Designing a minibinder against an MPN domain protein

The target is an MPN domain-containing protein from Bacteroidota.

Target sequence: MSNWNFEIIEFIEEFKIILLNRAHRVLGIVPISVGGTAGTICDPKVIYVTALKCNAASIVLVHNHPSGNLRPSQADIELTKKLKAAGQFLDLPVLDHIILTRDSYFSFADEGYL

Starting binder sequence: DPEERARLKRLFRGFMAATSSPDFDDTPEGYRRAFARLAEAAGLELDPDDPRQMRRAFQRYIEIAEQ

The two are predicted to dock like this:
């Protein structure tokens, strides 16, 4: 039902990618990093290499903010920009970046950040 | 040819190291320049403005590097 552990969503930051095929069906959900409560730094090359190894047609970025703050950090914004740039070069679009909290979510695409 | 395959592995690993540098220009143009240098060094003719060719070439290099 949920791919997030609600027991730890308020304590540990986790970053995952959703890999999609051309029909927009999920190929897989890949954990990328697990950080502390202060945030997570992810290497863009790990993300796009992983997605290309699986021959994904597109990806969605997902992570949680244990603090409950839905506002993206500067690191979240910079990562998304870097992956969008790589996607333009590699035919690997980033469709959205979702920030989760216990009770809500923020979508980069819905809020005009993509 | 095992010698050529070993050469291509070294070239791709160098590309991955260079693009991981803090000084790397991680914009679309920066990636385009870095990959163009890799393709030239490897003796490949690619259209750098065709993302499908870039994707396929990149996937091929990943496969080579993992063998």
């Amino acid at each position: 039902m949920s791919n997030w552990n609600f027991e730890i969503i308020e304590f540990i930051e986790e970053f995952k990618i959703i890999l999609l095929n051309r029909a927009h069906r999920v190929l897989g959900i890949v954990p990328i990093s697990v950080g502390g409560t202060a945030g997570t730094i992810c290497d863009p090359k790990v993300i796009y290499v992983t997605a290309l190894k699986c021959n994904a047609a597109s990806i969605v970025l997902v992570h949680n903010h244990p603090s409950g703050n839905l506002r993206p950090s500067q690191a979240d914004i910079e990562l998304t920009k870097k992956l969008k740039a790589a996607g333009q070069f590699l035919d690997l679009p980033v469709l959205d970046h979702i920030i989760l909290t216990r009770d809500s979510y923020f979508s980069f695409a819905d809020e005009g950040y993509l | 040819d095992p010698e050529e395959r070993a050469r291509l592995k070294r070239l791709f690993r160098g590309f991955m190291a260079a693009t991981s540098s803090p000084d790397f220009d991680d914009t679309p143009e920066g990636y385009r320049r870095a990959f163009a240098r890799l393709a030239e060094a490897a003796g490949l003719e690619l259209d750098p403005d065709d993302p499908r060719q870039m994707r396929r070439a990149f996937q091929r290099y990943i496969e080579i590097a993992e063998q």

Every structure and binding outcome here is a computed prediction, with nothing measured in the laboratory.

1. Q: What happens when the binder's Leu11 goes to Phe and Phe35 to Ala? Leu11, in helix 1, has no steady target contact, while Phe35, in helix 2, rests against the target's Phe89.

A: The pair is predicted to improve binding and becomes the running best. Ala35 still touches Phe89, and Phe11 stays off the target. A smaller side chain may let Phe89 settle in more easily, or Phe11 may firm up the binder's core, but the contacts cannot say which.

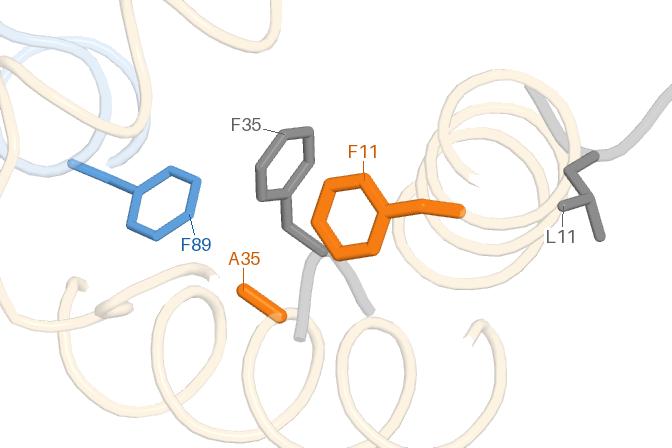
Phe35 to Ala and Leu11 to Phe near the target's Phe89, with old side chains gray, new ones orange and target residues blue. Only one of the repeated predictions is pictured each time, with dashes for its possible hydrogen bonds; the text counts only contacts that most of the models share.

2. Q: What about Phe58 to Glu with Glu66 to Ala, both in binder helix 3? Phe58 lies against the target's Tyr48, Val49, Leu52 and Leu90, and Glu66 forms a salt bridge with its Lys53.

A: These swaps are predicted to impair binding severely, leaving no reliable pose. Burying a charge in a hydrophobic patch is probably costly, and alanine cannot keep the salt bridge.

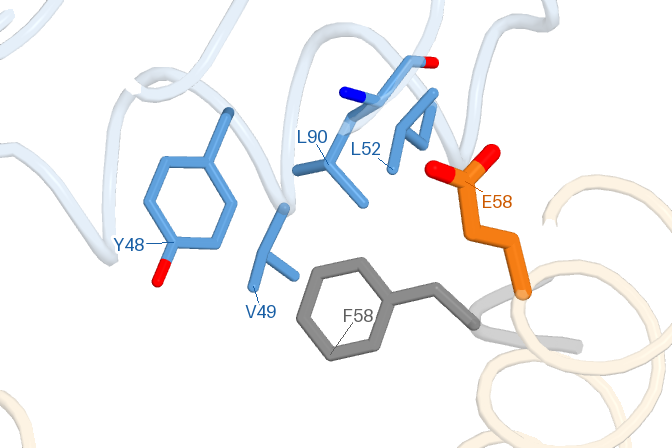
Phe58 to Glu, laid onto the earlier pose, with the target's Tyr48, Val49, Leu52 and Leu90.

3. Q: How does the binder fare with Ser20 to Ala and Ala35 to Gln? Ser20, in helix 1, hydrogen-bonds to the target's Lys45, and Ala35 touches its Phe89.

A: This variant is predicted to impair binding. Ala20 has no hydroxyl and loses hold of Lys45. Gln35 still meets Phe89, but the binder's Phe58 leaves the target's Tyr48. The missing hydrogen bond or the larger, polar residue at 35 could be responsible.

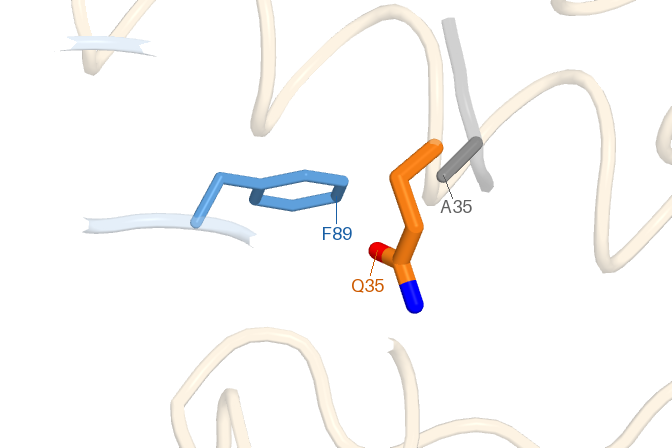
Ala35 to Gln beside the target's Phe89.

4. Q: Suppose the binder's Tyr31 goes to Met and Met54 to Ile? From helix 2, Tyr31 covers the target's Ala85, Ala86 and Phe89, and Met54 reaches Phe89 from helix 3.

A: Predicted binding is about the same, so the running best stays. Met31 keeps the tyrosine's partners and Ile54 adds the target's Leu90, though the binder's Phe58 trades Tyr48 and Val49 for Phe89. Hydrophobic bulk may matter more at 31 than the ring itself.

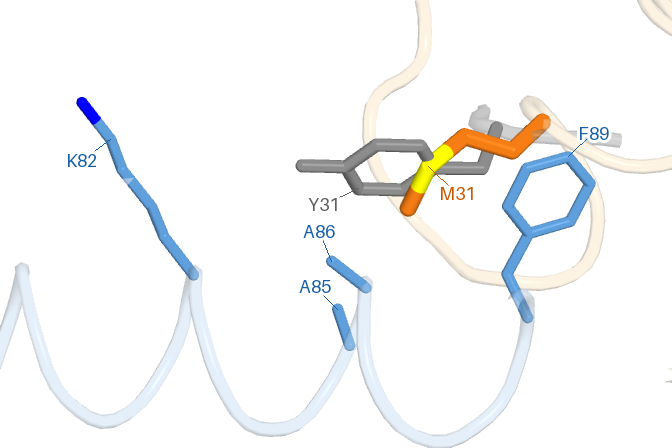
Tyr31 to Met with the target's Lys82, Ala85, Ala86 and Phe89.

5. Q: What follows from Arg32 to Tyr and Ala35 to Lys in binder helix 2? Arg32 only grazes the target's Phe89, while Ala35 sits against it.

A: Together they are predicted to impair binding. The pose shifts, with Tyr32 off the target and Lys35 just brushing Gln88 and Phe89. The binder's Phe11, Phe12 and Phe15 gain contacts, but its Met16 and Asp26 lose their packing. A long, charged residue may fit poorly at 35, although Tyr32 could contribute.

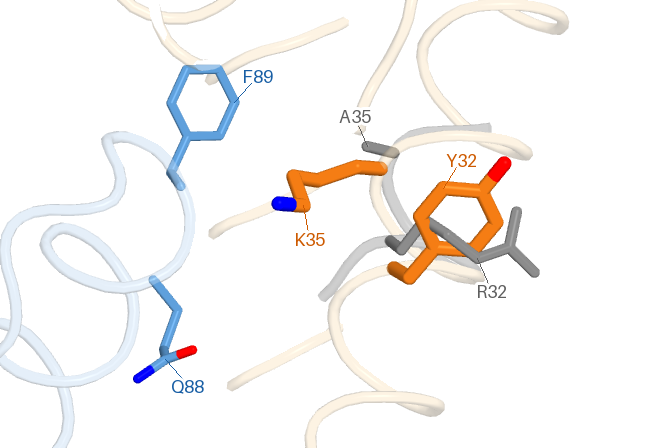
Ala35 to Lys and Arg32 to Tyr, with the old binder laid onto the new pose, near the target's Gln88 and Phe89.

6. Q: And the binder's Tyr31 to Leu with Arg55 to Val? Tyr31 contacts the target's Ala85, Ala86 and Phe89. Arg55, in helix 3, lies against the target's Leu52 and Asp91 and hydrogen-bonds to Asn55 and the backbone of Ala56 and Asp91.

A: The combination is predicted to impair binding greatly, and no dependable pose emerges. Valine has neither arginine's reach nor its hydrogen-bond donors. Since methionine was tolerated at 31, Val55 is the likelier cause.

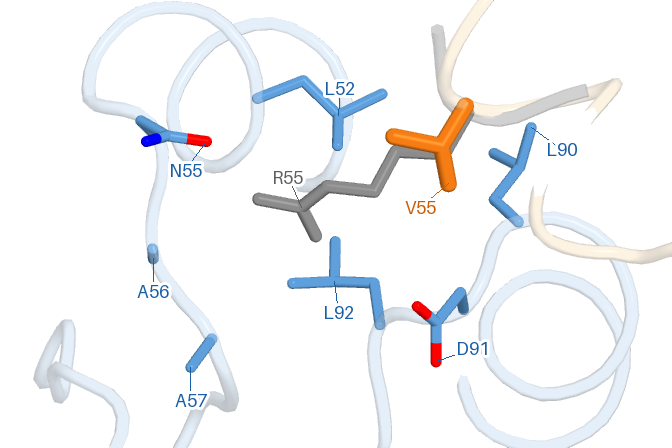
Arg55 to Val, laid onto the earlier pose, with target residues including Leu52, Asn55, Ala56 and Asp91.

7. Q: What do Tyr31 to Asp and Phe58 to Lys do to the binder? The tyrosine sits on the target's Ala85, Ala86 and Phe89, and the phenylalanine on its Tyr48, Val49, Leu52 and Leu90.

A: They are predicted to impair binding sharply, with the binder no longer placed convincingly. Both swaps bring a charge to a largely nonpolar surface, which probably repays little of the cost of shedding water.

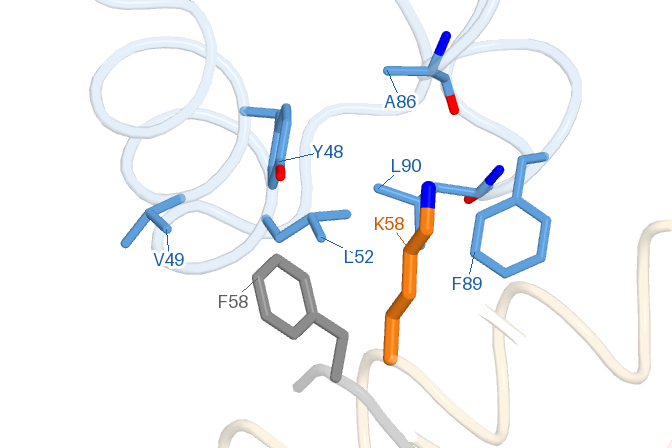
Phe58 to Lys, laid onto the earlier pose, with target residues including Tyr48, Val49, Leu52 and Leu90.

8. Q: How about the binder's Arg32 to Tyr, now with Met54 to Leu? Arg32 skims the target's Phe89, and Met54 presses against it.

A: This round is predicted to impair binding heavily, and the pose becomes uncertain. The old contacts do not explain so large an effect. Tyr32 also featured in round 5's predicted loss and isoleucine was tolerated at 54, which points tentatively to the tyrosine.

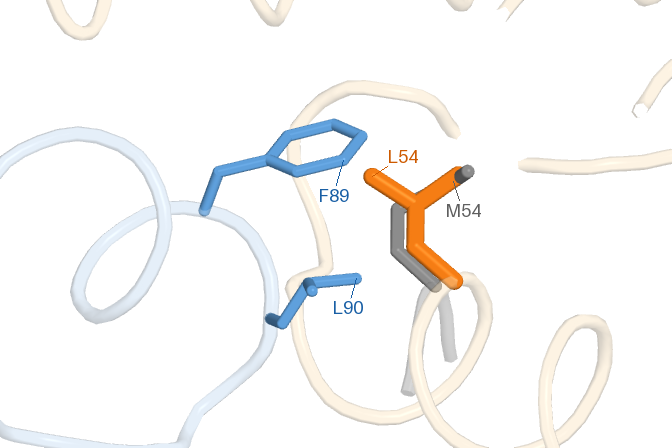
Met54 to Leu beside the target's Phe89 and Leu90.

9. Q: What comes of Met54 to Arg and Glu66 to Asp in the binder? Met54 touches the target's Phe89, and Glu66 pairs with its Lys53.

A: The two are predicted to impair binding markedly. Arg54 stays on Phe89 and hydrogen-bonds to its backbone, while the shorter Asp66 hardly reaches Lys53. The new bond may not make up for a charge beside the hydrophobic patch and a lost salt bridge.

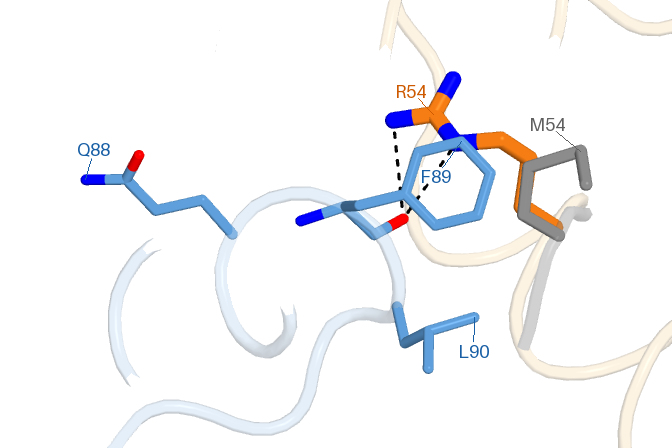
Met54 to Arg with the target's Gln88, Phe89 and Leu90.

10. Q: What if the binder's Pro28 goes to Leu and Pro51 to Ser? Pro28, in helix 2, touches the target's Ala85, and Pro51, in helix 3, touches its Asp91.

A: The swaps are predicted to improve binding greatly, and both carry forward in the new running best. Leu28 lies against the target's Gln88 and Phe89 in place of Ala85, while Ser51 keeps the Asp91 contact. Leucine's longer side chain plausibly covers more of the Phe89 ring, though this round alone cannot divide the credit.

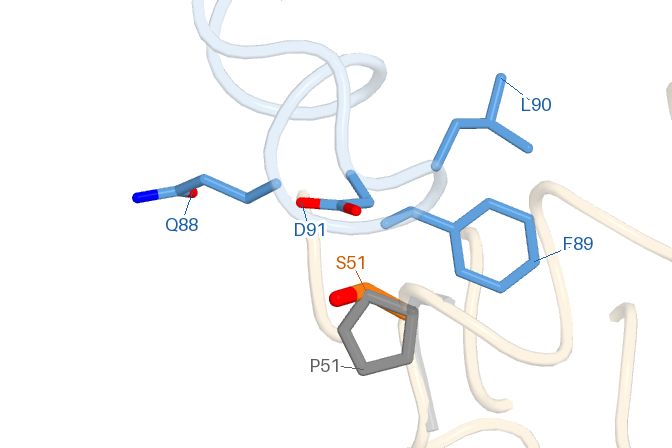
Pro51 to Ser with the target's Gln88, Phe89, Leu90 and Asp91.

11. Q: Where do the binder's Leu28 to Ile and Arg55 to Ala lead? Leu28 contacts the target's Gln88 and Phe89. Arg55 lies along its Leu52, Leu90 and Asp91, hydrogen-bonding to Asn55 and the backbone of Ala56 and Asp91.

A: They are predicted to impair binding severely. Ile28 keeps the leucine's partners, but Ala55 makes no hydrogen bonds and only grazes Leu52 and Leu90. Losing the arginine's network is the probable cause.

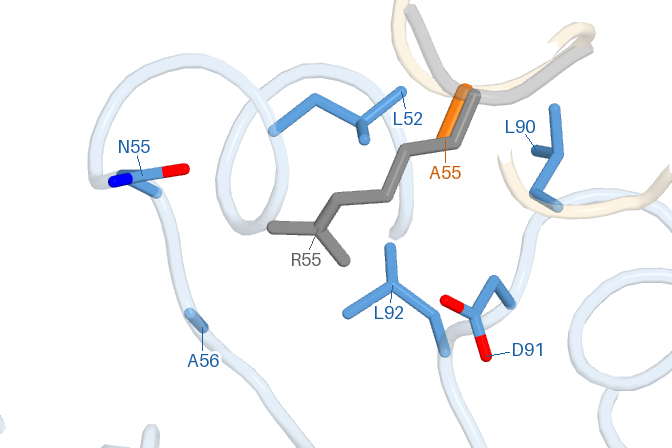
Arg55 to Ala with target residues including Leu52, Asn55, Ala56, Leu90 and Asp91.

12. Q: What is the effect of the binder's Thr19 to Ile and Tyr31 to Asn? Thr19, in helix 1, lightly touches the target's Lys45 and Tyr48, and Tyr31 spans its Ala85, Ala86 and Phe89.

A: This pairing is predicted to impair binding. Ile19 settles against Lys45, but Asn31 holds only Phe89, and the binder's Phe58 slips off Val49 and Leu52. Asparagine is probably too small and polar to cover the surface that tyrosine or methionine can.

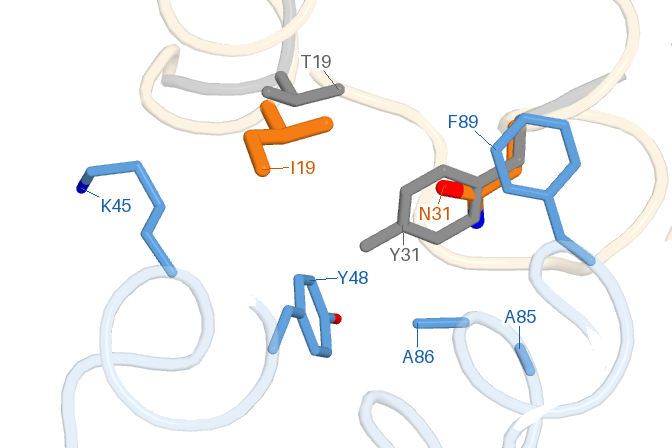
Tyr31 to Asn and Thr19 to Ile with the target's Lys45, Tyr48, Ala85, Ala86 and Phe89.

13. Q: Suppose Ser51 goes back to Pro and Gln53 goes to Glu in binder helix 3? Ser51 touches the target's Asp91, while Gln53 has no lasting target contact.

A: Binding is predicted to stay much as it was, and neither swap is kept. Pro51 still touches Asp91, and Glu53 stays clear of the target. Unless Glu53 masks a loss, this suggests that Leu28 supplied most of round 10's predicted gain.

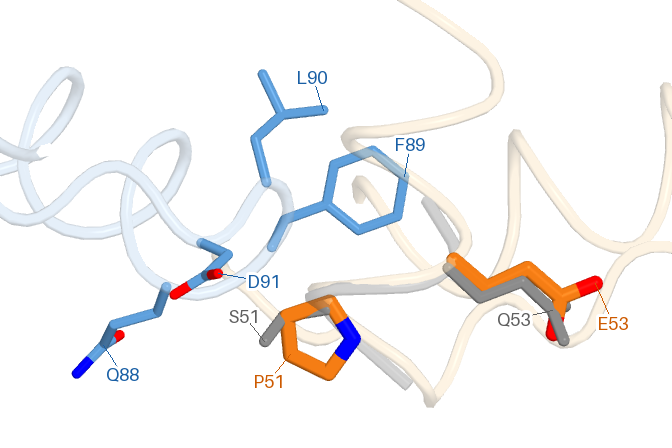
Ser51 to Pro and Gln53 to Glu near the target's Gln88, Phe89, Leu90 and Asp91.

14. Q: What about the binder's Asp26 to Glu with Ser51 to Leu? Asp26, in a loop, forms a salt bridge with the target's Lys82, and Ser51 sits by its Asp91.

A: The variant is predicted to impair binding drastically, with no trustworthy pose. Leucine may be too bulky where compact serine and proline both fit. Glu26 keeps the charge, but its extra length could also upset the pairing with Lys82.

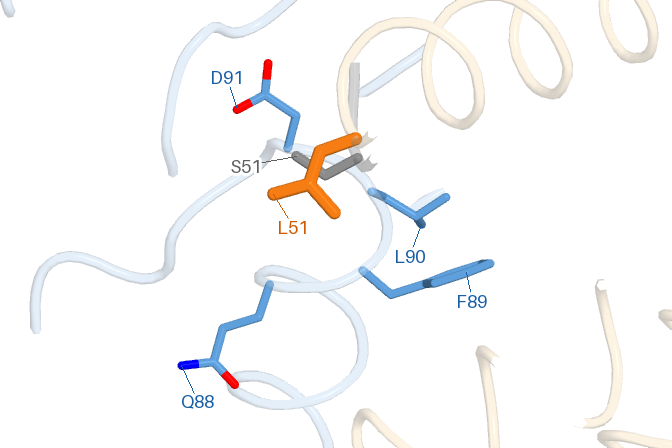
Ser51 to Leu with the target's Gln88, Phe89, Leu90 and Asp91.

15. Q: How do the binder's Phe15 to Tyr and Arg52 to Lys turn out? Phe15, in helix 1, meets the target's Phe89, and Arg52, in helix 3, rests on its Asp91.

A: Little change in binding is predicted, and the running best stands. Tyr15 keeps Phe89 and adds a hydrogen bond to the target's Tyr48, while Lys52 gains a salt bridge with Asp91. These bonds may do little more than replace interactions with water.

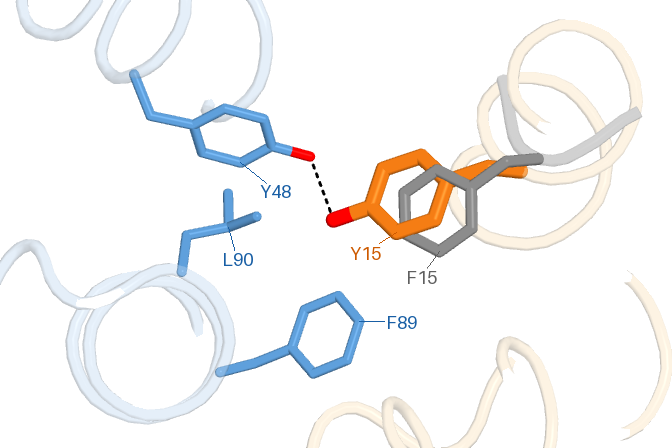
Phe15 to Tyr with the target's Tyr48, Phe89 and Leu90.

16. Q: And the binder's Leu28 to Ser with Phe58 to Glu? Leu28 leans on the target's Gln88 and Phe89, and Phe58 on its Tyr48, Val49, Leu52 and Leu90.

A: These are predicted to impair binding severely, and the pose cannot be relied on. Serine offers little nonpolar surface. Every variant with a charge at 58 has lost its pose, which suggests the site needs a hydrophobic residue, although each carried a second swap.

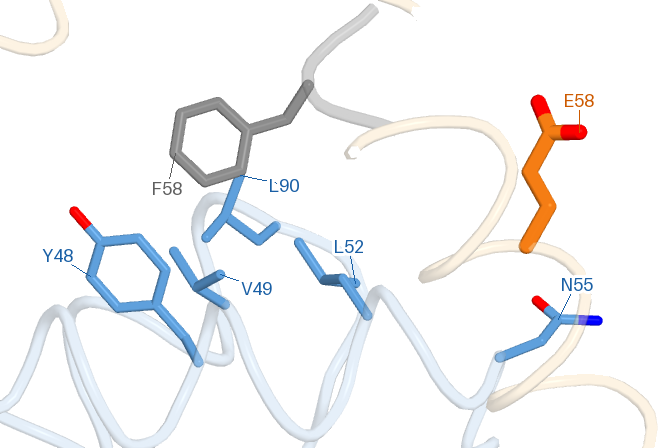
Phe58 to Glu, laid onto the earlier pose, with target residues including Tyr48, Val49, Leu52 and Leu90.

17. Q: What happens with Arg55 to Leu and Ile62 to Val in binder helix 3? Arg55 contacts the target's Leu52 and Leu90 and hydrogen-bonds to its Asn55, Ala56 and Asp91. Ile62 touches its Val49 and Lys53.

A: They are predicted to impair binding substantially. Leu55 touches only the target's Leu92, Val62 exchanges Val49 for Leu52, and the binder's Gln59 loses its hydrogen bond to the Leu52 backbone. Hydrophobic bulk seems a poor substitute for arginine's hydrogen bonds.

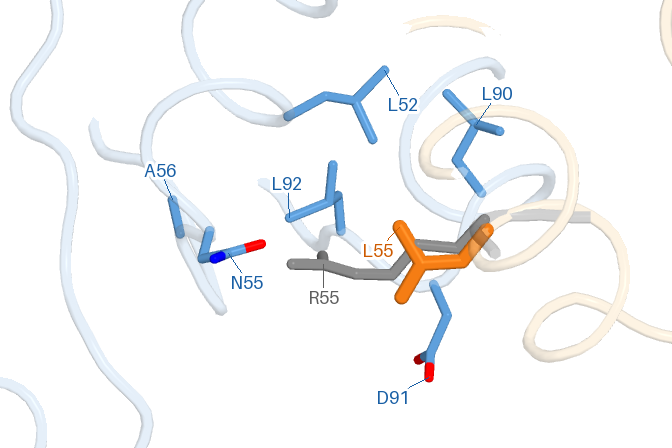
Arg55 to Leu with target residues including Leu52, Asn55, Ala56, Asp91 and Leu92.

18. Q: How does the binder respond to Phe15 to Leu and Glu66 to Asp? Phe15 touches the target's Phe89, and Glu66 is salt-bridged to its Lys53.

A: Predicted binding holds about level, so the swaps are not carried forward. Leu15 and Asp66 both keep those contacts, and the binder's Ser51 gains hydrogen bonds to the backbone of the target's Gln88 and Phe89. Aspartate's tolerance here makes Arg54 the likelier problem in round 9, although the surrounding design differs.

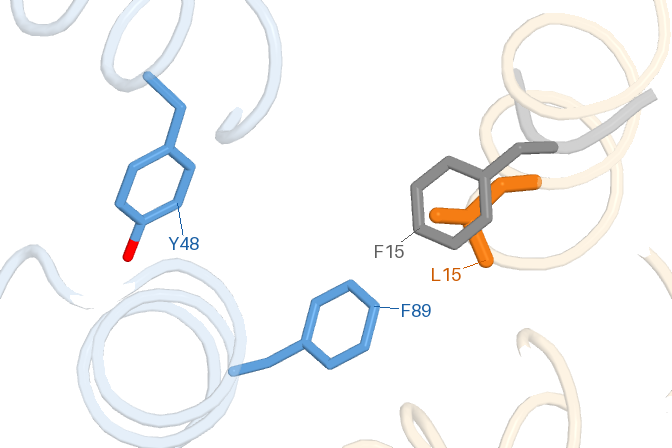
Phe15 to Leu with the target's Tyr48 and Phe89.

19. Q: What results from the binder's Arg55 to Met and Glu66 to Arg? Arg55 lies by the target's Leu52 and Leu90 while hydrogen-bonding to its Asn55, Ala56 and Asp91. Glu66 pairs with its Lys53.

A: The pair is predicted to impair binding greatly. Met55 just brushes Leu52 and Leu90, Arg66 scarcely meets Lys53, and the binder's Gln59 again loses its backbone hydrogen bond. Methionine is long but lacks arginine's donors, and Arg66 probably repels the lysine.

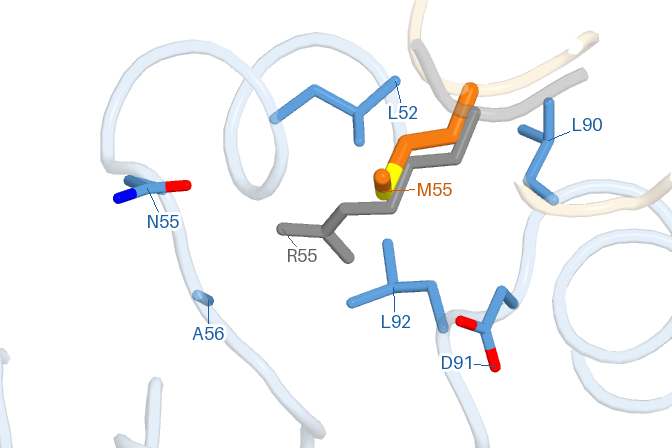
Arg55 to Met with target residues including Leu52, Asn55, Ala56, Leu90 and Asp91.

The best design overall comes from round 10 and carries Leu11 to Phe, Pro28 to Leu, Phe35 to Ala and Pro51 to Ser. It is predicted to bind far better than the start, with a confidently modelled interface.

Final binder sequence: DPEERARLKRFFRGFMAATSSPDFDDTLEGYRRAAARLAEAAGLELDPDDSRQMRRAFQRYIEIAEQ

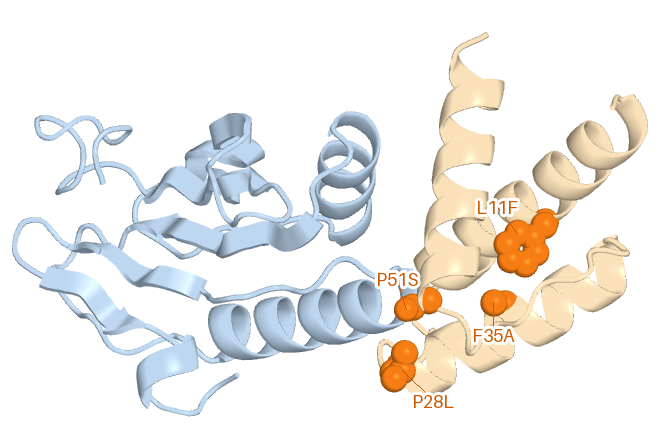
The whole final complex, with the target pale blue, the binder pale orange and the side chains that differ from the start as orange spheres.

What does this target want from a binder? Because the swaps came in pairs, the lessons for single positions are inferences. The predictions favor hydrophobic cover around the target's Phe89, with leucine at binder position 28, a large residue such as tyrosine or methionine at 31, alanine at 35, and methionine or isoleucine at 54. Position 15 accepts phenylalanine, tyrosine or leucine.

On binder helix 3, they favor Phe58 against the target's Tyr48, Val49, Leu52 and Leu90, and Arg55 hydrogen-bonding to the target's Asn55 and the backbone of Ala56 and Asp91. The binder's Gln59 and Ile62 extend that face, and a compact serine or proline suits position 51. Around the edges, the favored design pairs its Ser20 with the target's Lys45, Asp26 with Lys82, and an acidic residue at 66 with Lys53.

The predictions argue against replacing the binder's Arg55, placing charges at 31, 54 or 58, using small polar residues at 28 or 31, and putting long polar ones at 35. Tyrosine at 32, leucine at 51 and a positive charge at 66 also appear only in designs predicted to bind worse.